# Mutating a nanobody against a HigA antitoxin

The nanobody covers a mostly helical surface of its target, where a hydrophobic patch lies alongside charged side chains and a loop near the N terminus. That target is a HigA family addiction module antidote protein from Enterobacterales. Nothing here comes from the bench: the structures are predicted, and every outcome is computed from them.

Target sequence: MRQFKISHPGEIIARDLEDMGISGRRFALNIGVTPATVSRFLAGKTALTPAMAIRIAAALGSTPEFWLRLQSAYDLRQLENRIDTSQIALYGEQGDMQAVTSEH

Starting nanobody: QLQLVETGGGLVKPGGSLRLSCVVSGFNLNSYWMAWVRQAPGKELEWVSSIFAAIGAIYYEDSVKGRFTISTDNAKNTLYLQMSSLKPEDTAVYYCARGRPGDNPKGLTFAHWGQGTQVTVSS

Folding the sequences together gives this model.
Amino acid sequence: MRQFKISHPGEIIARDLEDMGISGRRFALNIGVTPATVSRFLAGKTALTPAMAIRIAAALGSTPEFWLRLQSAYDLRQLENRIDTSQIALYGEQGDMQAVTSEH
Amino acid sequence: QLQLVETGGGLVKPGGSLRLSCVVSGFNLNSYWMAWVRQAPGKELEWVSSIFAAIGAIYYEDSVKGRFTISTDNAKNTLYLQMSSLKPEDTAVYYCARGRPGDNPKGLTFAHWGQGTQVTVSS
Repeated sequence: MRQFKISHPGEIIARDLEDMGISGRRFALNIGVTPATVSRFLAGKTALTPAMAIRIAAALGSTPEFWLRLQSAYDLRQLENRIDTSQIALYGEQGDMQAVTSEH
Repeated sequence: QLQLVETGGGLVKPGGSLRLSCVVSGFNLNSYWMAWVRQAPGKELEWVSSIFAAIGAIYYEDSVKGRFTISTDNAKNTLYLQMSSLKPEDTAVYYCARGRPGDNPKGLTFAHWGQGTQVTVSS
């Protein structure tokens, strides 16, 4: 079984910049952040923040909301199978409002 | 290298169905806008549908909404267009295209295109 991989937004943008022939340093200067900040982001080492999404949308198009959706999709895929929700009760008419009592 | 190859076109009667495929190579399609664009004989290019699979974003041109379904199979690096309830006005060459995340998903300005596959809807 193969899971659908979702790339970090920084890695996606790095590919776009490479295709356009734009260096990370030139990109950093254009959007008004340090080259070190861009380098870490493009390598997928830091998350896309709302402030960064606004700057990126101005340079690369689309909307800040679109870019943040990419980050959210990436984050959810990274955590999807790491958080065990089997003990979390759903609230409402079908939710389990009583604690489960463990017995030997 | 980077390639987009469309297949699945053919002759079909009105009301019929076809499934178009676009096999891509040289990139993973879930991180790009993938689109179908068509050109009827003597007409301008017309955007049909787009998908950005990583976030599940899908758009359709109004005249195909409810009849066409765009989808991807990332394991096979393939984009699909399932067409049903076909009409004579759907007759066109259908192109697969790839756009950057920042591109207009409903635009015709995508930089990479396949060679196209002919769909003919005729009684």

Numbering runs sequentially along each chain and follows no antibody scheme. Each mutant is compared with the working design, meaning the best one so far.

## The hydrophobic patch around target Phe66 and Trp67

W33F makes predicted binding much weaker. Binder Trp33, in CDR1, rests against target Phe66, and with phenylalanine there the complex can no longer be modelled reliably. An aromatic ring alone is apparently insufficient, so the larger indole may supply needed reach or support neighbouring loops. Trp33 stays.

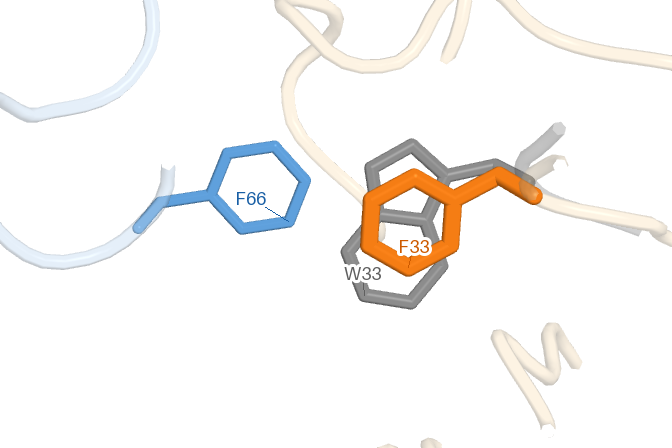
W33F beside target Phe66, with the old side chain in gray, the new one in orange and target residues in blue. The close-ups each come from a single predicted structure, whose polar contacts are dashed; the text goes by what most predictions agree on, which may be fewer bonds.

Judged against the working design, G102R confers diminished binding in the prediction. Binder Gly102, in CDR3, makes a backbone-to-backbone hydrogen bond with target Ser62. Arginine trades that for contact with target Asp16, Met20, Leu60 and Trp67, including a salt bridge to Asp16, while binder Arg100 loses its contact with Asp16. The gains seem not to cover the losses here, and the mutant is set aside.

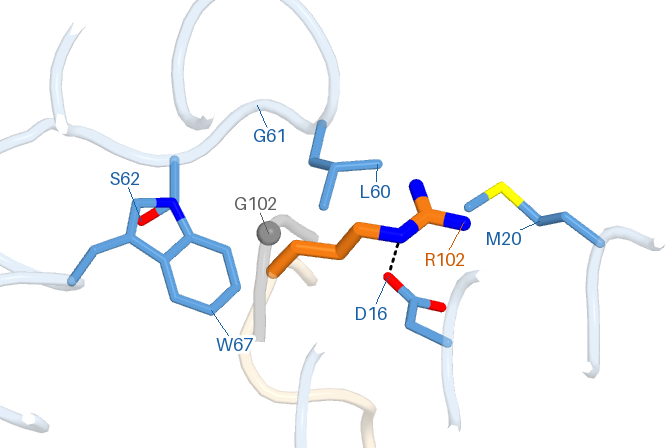
G102R among target Asp16, Met20, Leu60, Ser62 and Trp67.

P101N is flagged for a large drop in predicted affinity. Binder Pro101, also in CDR3, sits against target Ile12, Phe66 and Trp67, whereas the mutant has no dependable placement. A polar amide is probably costly to bury among those side chains, and the mutation is dropped.

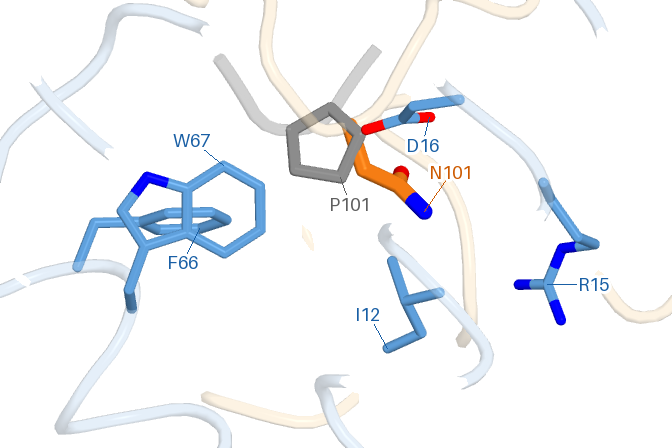
P101N with target Ile12, Arg15, Asp16, Phe66 and Trp67.

In silico, the G102T mutant's affinity declines sharply relative to the working design. Threonine reaches target Leu60 and Trp67 but gives up the Ser62 hydrogen bond, and binder Phe52 loses target Leu70. A beta-branched residue may distort a turn that glycine adopts easily. The working design is unchanged.

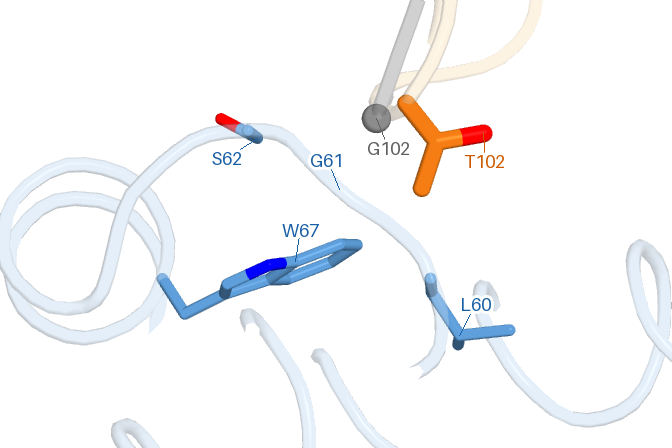
G102T near target Leu60, Gly61, Ser62 and Trp67.

F52M makes modelled binding far weaker. Binder Phe52, in CDR2, lies against target Phe66 and Leu70, and methionine yields no trustworthy complex. Both residues are hydrophobic, which suggests that the ring's flat, rigid shape matters. Phe52 is retained.

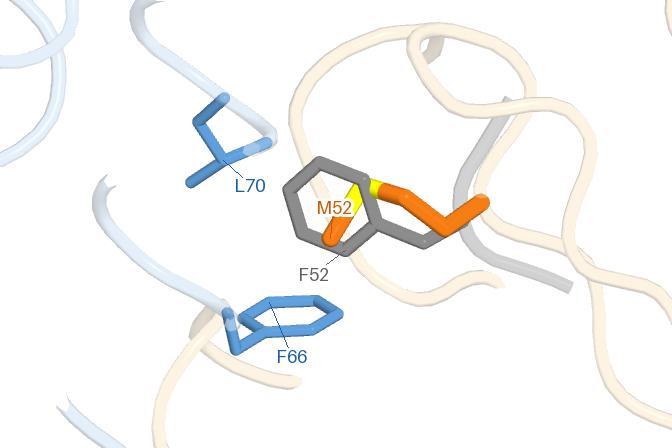
F52M beside target Phe66 and Leu70.

Against the working design, P101K confers greatly diminished predicted binding. It replaces proline's contact with target Ile12, Phe66 and Trp67 with no convincing bound arrangement. Lysine is plausibly too long and too charged for this spot, and it is discarded.

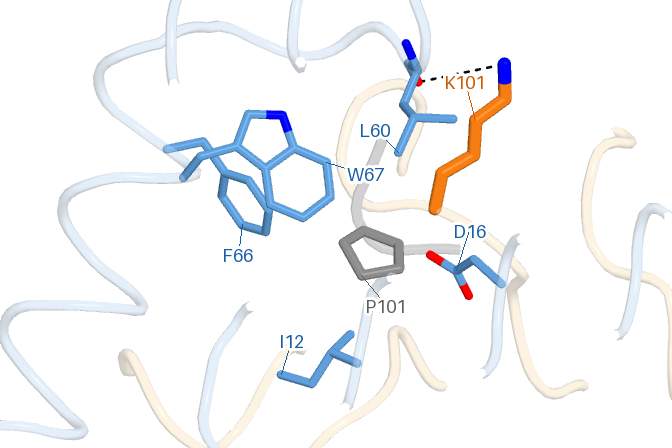
P101K with target Ile12, Asp16, Leu60, Phe66 and Trp67.

## The patch and its border at target Arg15 and Asp16

Y32A comes back flat on computed affinity. Binder Tyr32, in CDR1, only grazes target Arg15 and Asp16, and alanine makes no consistent contact. Elsewhere, binder Asn28 and Ser31 gain hydrogen bonds to target Ser7, and binder Arg98 gains a salt bridge to target Asp16. Either the ring contributes little or these bonds make up for it. Tyr32 stays.

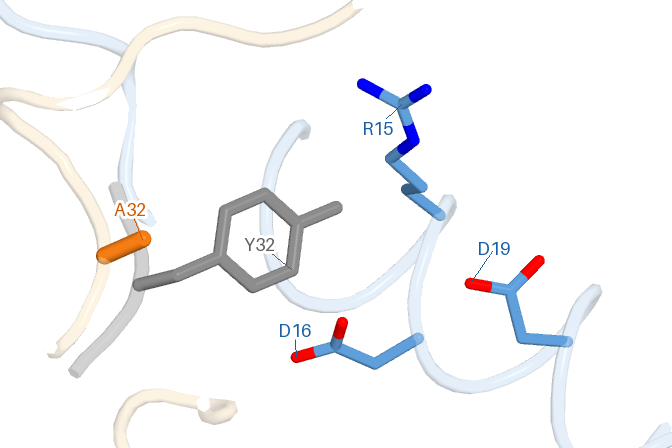
Y32A near target Arg15, Asp16 and Asp19.

The W33V mutant's predicted affinity falls far below the working design's. With valine replacing the indole that meets target Phe66, the nanobody cannot be placed with confidence. Both smaller replacements fare poorly, supporting the idea that tryptophan's broad surface is needed, so it remains.

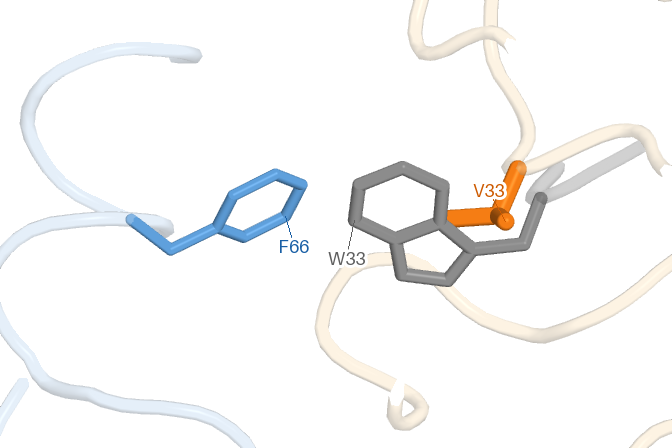
W33V beside target Phe66.

P101A makes predicted binding stronger. Alanine keeps proline's contacts with target Phe66 and Trp67, lets go of Ile12, and adds a backbone hydrogen bond to Asp16. Binder Arg100 picks up target Asp19, although binder Gly102 loses its bond to target Ser62. Unlike proline, alanine has a backbone NH to donate. So do asparagine and lysine, so the likely advantage is having that NH together with a small, nonpolar side chain. P101A joins the working design.

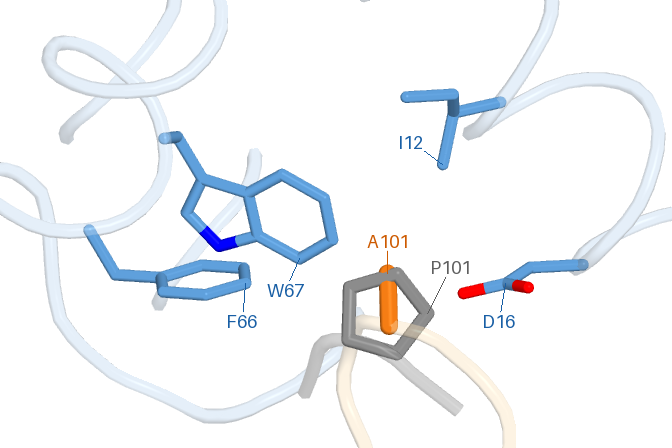
P101A among target Ile12, Asp16, Phe66 and Trp67.

Compared with this new working design, F52V confers much poorer modelled binding. Where phenylalanine covers target Phe66 and Leu70, valine merely brushes Leu70. Contacts shift along the target's N-terminal loop, while binder Ala101 loses target Phe66 and binder Arg100 loses target Asp19. The ring may help seat the whole nanobody, and it is kept.

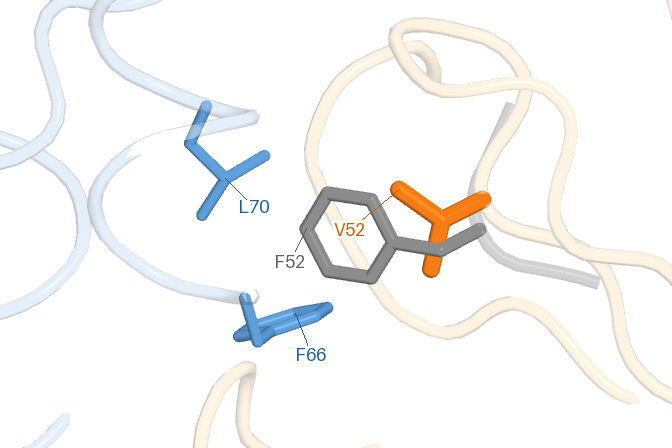
F52V beside target Phe66 and Leu70.

## The target's N-terminal loop and neighbouring helices

N30E with Y32W registers essentially no change in predicted affinity. Binder Asn30, in CDR1, touches target Phe4 and hydrogen-bonds to the backbone of Lys5. Glutamate instead forms a salt bridge with target Arg77, and binder framework residue Asn74 also loses Phe4. Tryptophan leans on target Arg15, as tyrosine now does in the working design. The exchanges may simply balance, and neither mutation is adopted.

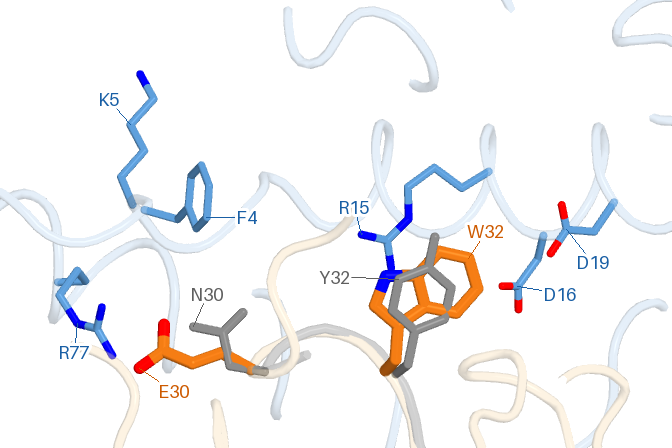
N30E and Y32W with target Phe4, Lys5, Arg15 and Arg77.

In silico, the A101E mutant's affinity drops steeply. Alanine fits against target Phe66 and Trp67 while its backbone bonds to Asp16, but glutamate gives no reliable complex. It would presumably push a negative charge between aromatic rings and another carboxylate. Ala101 stays.

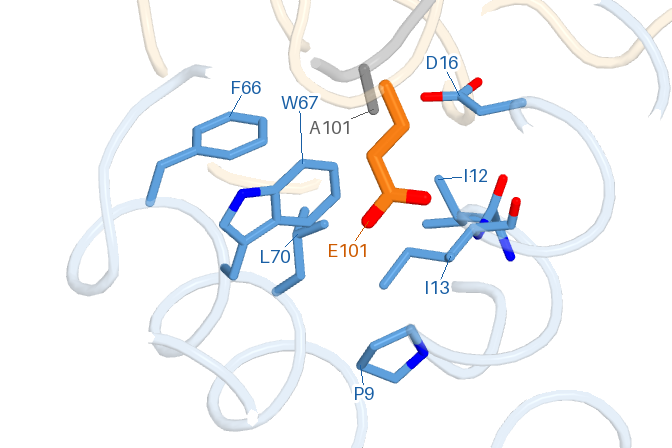
A101E laid onto the earlier design's pose, with target Ile12, Asp16, Phe66 and Trp67.

Together, N30Q and I55Q make predicted binding weaker. Binder Gln30 keeps the bond to target Lys5 but loses Phe4. In CDR2, Gln55 still meets target Phe66, Arg69 and Leu70, though a hydrogen bond to the Phe66 backbone replaces the one from Ile55's backbone to Arg69. Lost packing at Phe4 or added polarity on the patch could be responsible, and the pair cannot tell us which. Both are dropped.

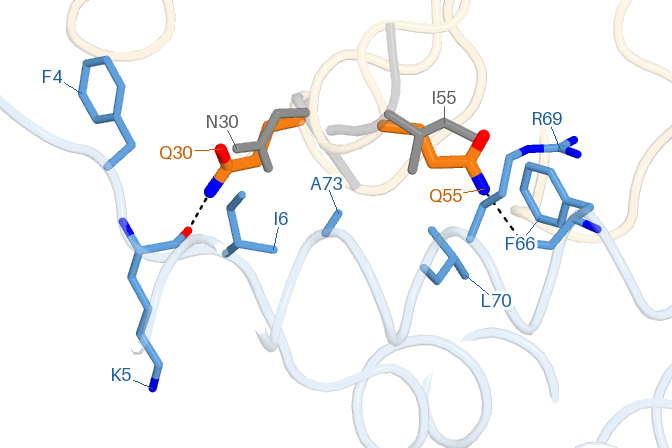
N30Q and I55Q with target Phe4, Lys5, Phe66, Arg69 and Leu70.

Judged against the working design, S31N confers improved computed binding. Binder Ser31, in CDR1, rests on target Ile12. Asparagine instead hydrogen-bonds to the backbone of target Lys5 and Ser7, and its own backbone bonds to Arg15. Binder Asn28 takes over Asn30's bond to Lys5, and binder Ala54 gains target Ile6. An amide can both donate and accept hydrogen bonds, which probably suits this exposed loop backbone. S31N is carried forward.

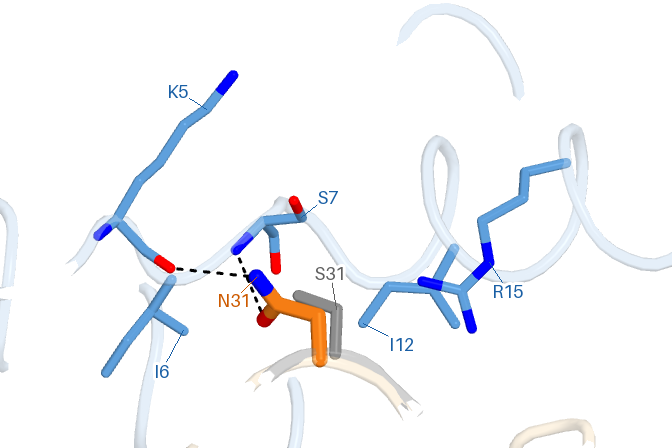
S31N with target Lys5, Ile6, Ser7, Ile12 and Arg15.

## The rim at target Leu60, Phe4 and Arg69

G102D is flagged for a large loss of predicted affinity. In the current working design, binder Gly102 again bonds to the backbone of target Ser62. Aspartate swaps this for contact with target Leu60 and Trp67 and a backbone hydrogen bond to Asp16, but brings its own negative charge close to Asp16. Binder Arg100 also loses a salt bridge to target Asp19. Repulsion likely contributes, and the mutant is discarded.

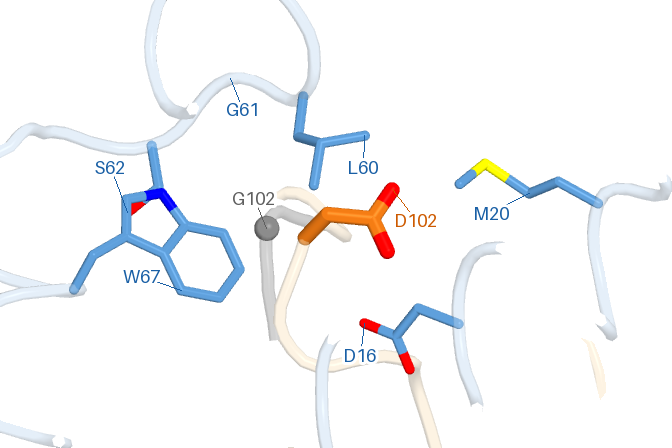
G102D among target Asp16, Met20, Leu60, Ser62 and Trp67.

With N30G and G102R together, modelled affinity improves over the working design. Binder Gly30 only skims target Phe4, which Asn30 leans on, and binder Ala54 gains contact there. Arg102 gives up glycine's bond to target Ser62, stretches across Asp16, Met20, Leu60 and Trp67, and hydrogen-bonds to the Leu60 backbone. Its own backbone bonds to target Asp16, while binder Arg100 releases Met20.

G102R alone is unfavorable in the starting nanobody, so context evidently matters. The difference could come from N30G, from the earlier P101A and S31N, or from a combination. Both new mutations are kept, with neither credited alone.

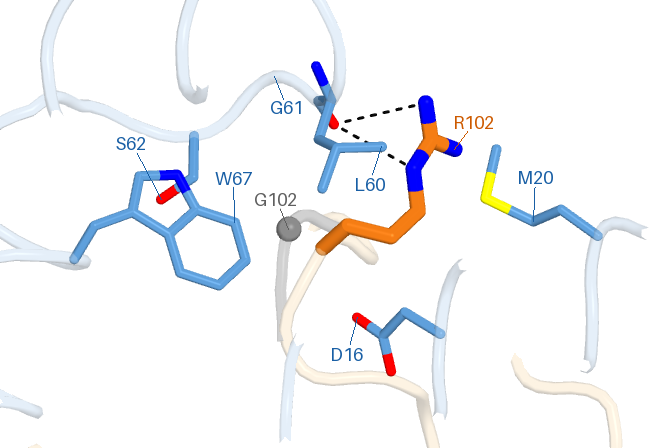
G102R with target Asp16, Met20, Leu60, Ser62 and Trp67.

A57E leaves predicted binding about the same. Binder Ala57, in CDR2, hardly reaches target Arg69. Glutamate forms a salt bridge with it, but binder Ile55 loses its backbone hydrogen bond to the same arginine. One polar interaction seems to replace another, so Ala57 stays.

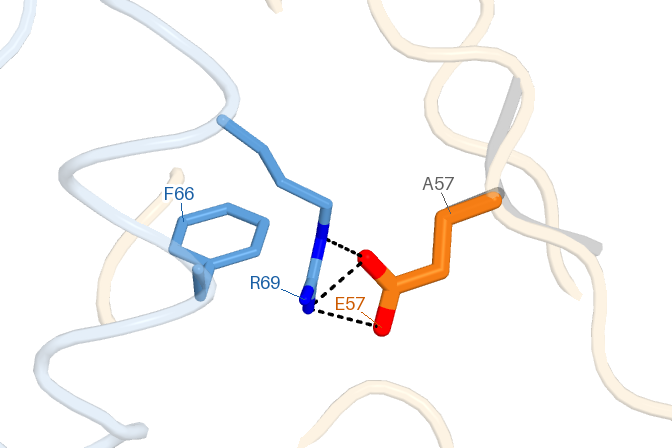
A57E near target Phe66 and Arg69.

## The interface as a whole

The best design carries N30G, S31N, P101A and G102R. It is predicted to bind far better than the starting nanobody, and its interface is modelled with confidence.

Final nanobody: QLQLVETGGGLVKPGGSLRLSCVVSGFNLGNYWMAWVRQAPGKELEWVSSIFAAIGAIYYEDSVKGRFTISTDNAKNTLYLQMSSLKPEDTAVYYCARGRARDNPKGLTFAHWGQGTQVTVSS

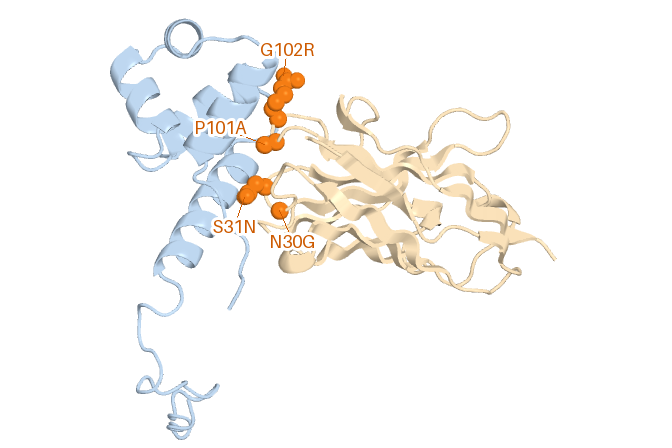
The final complex, with the target in pale blue, the binder in pale orange and side chains that differ from the start as orange spheres.

The predictions favor a hydrophobic core over target Phe66, Trp67 and Leu70, with tryptophan at binder position 33, phenylalanine at 52 and a small, nonpolar alanine at 101 whose backbone can bond to target Asp16. Binder Ile55 adjoins this core, though its contribution is never isolated. Around it, they favor asparagine at binder position 31 to engage the target's loop backbone. Binder Arg100 faces acidic target Asp16 and Asp19, and Arg102 is favored in the company of Gly30, Asn31 and Ala101.

Binder positions 32 and 57 tolerate the replacements tried without a predicted gain. The changes to avoid, according to the predictions, are smaller side chains at 33, nonaromatic ones at 52, polar or charged ones at 101, and threonine or aspartate at 102.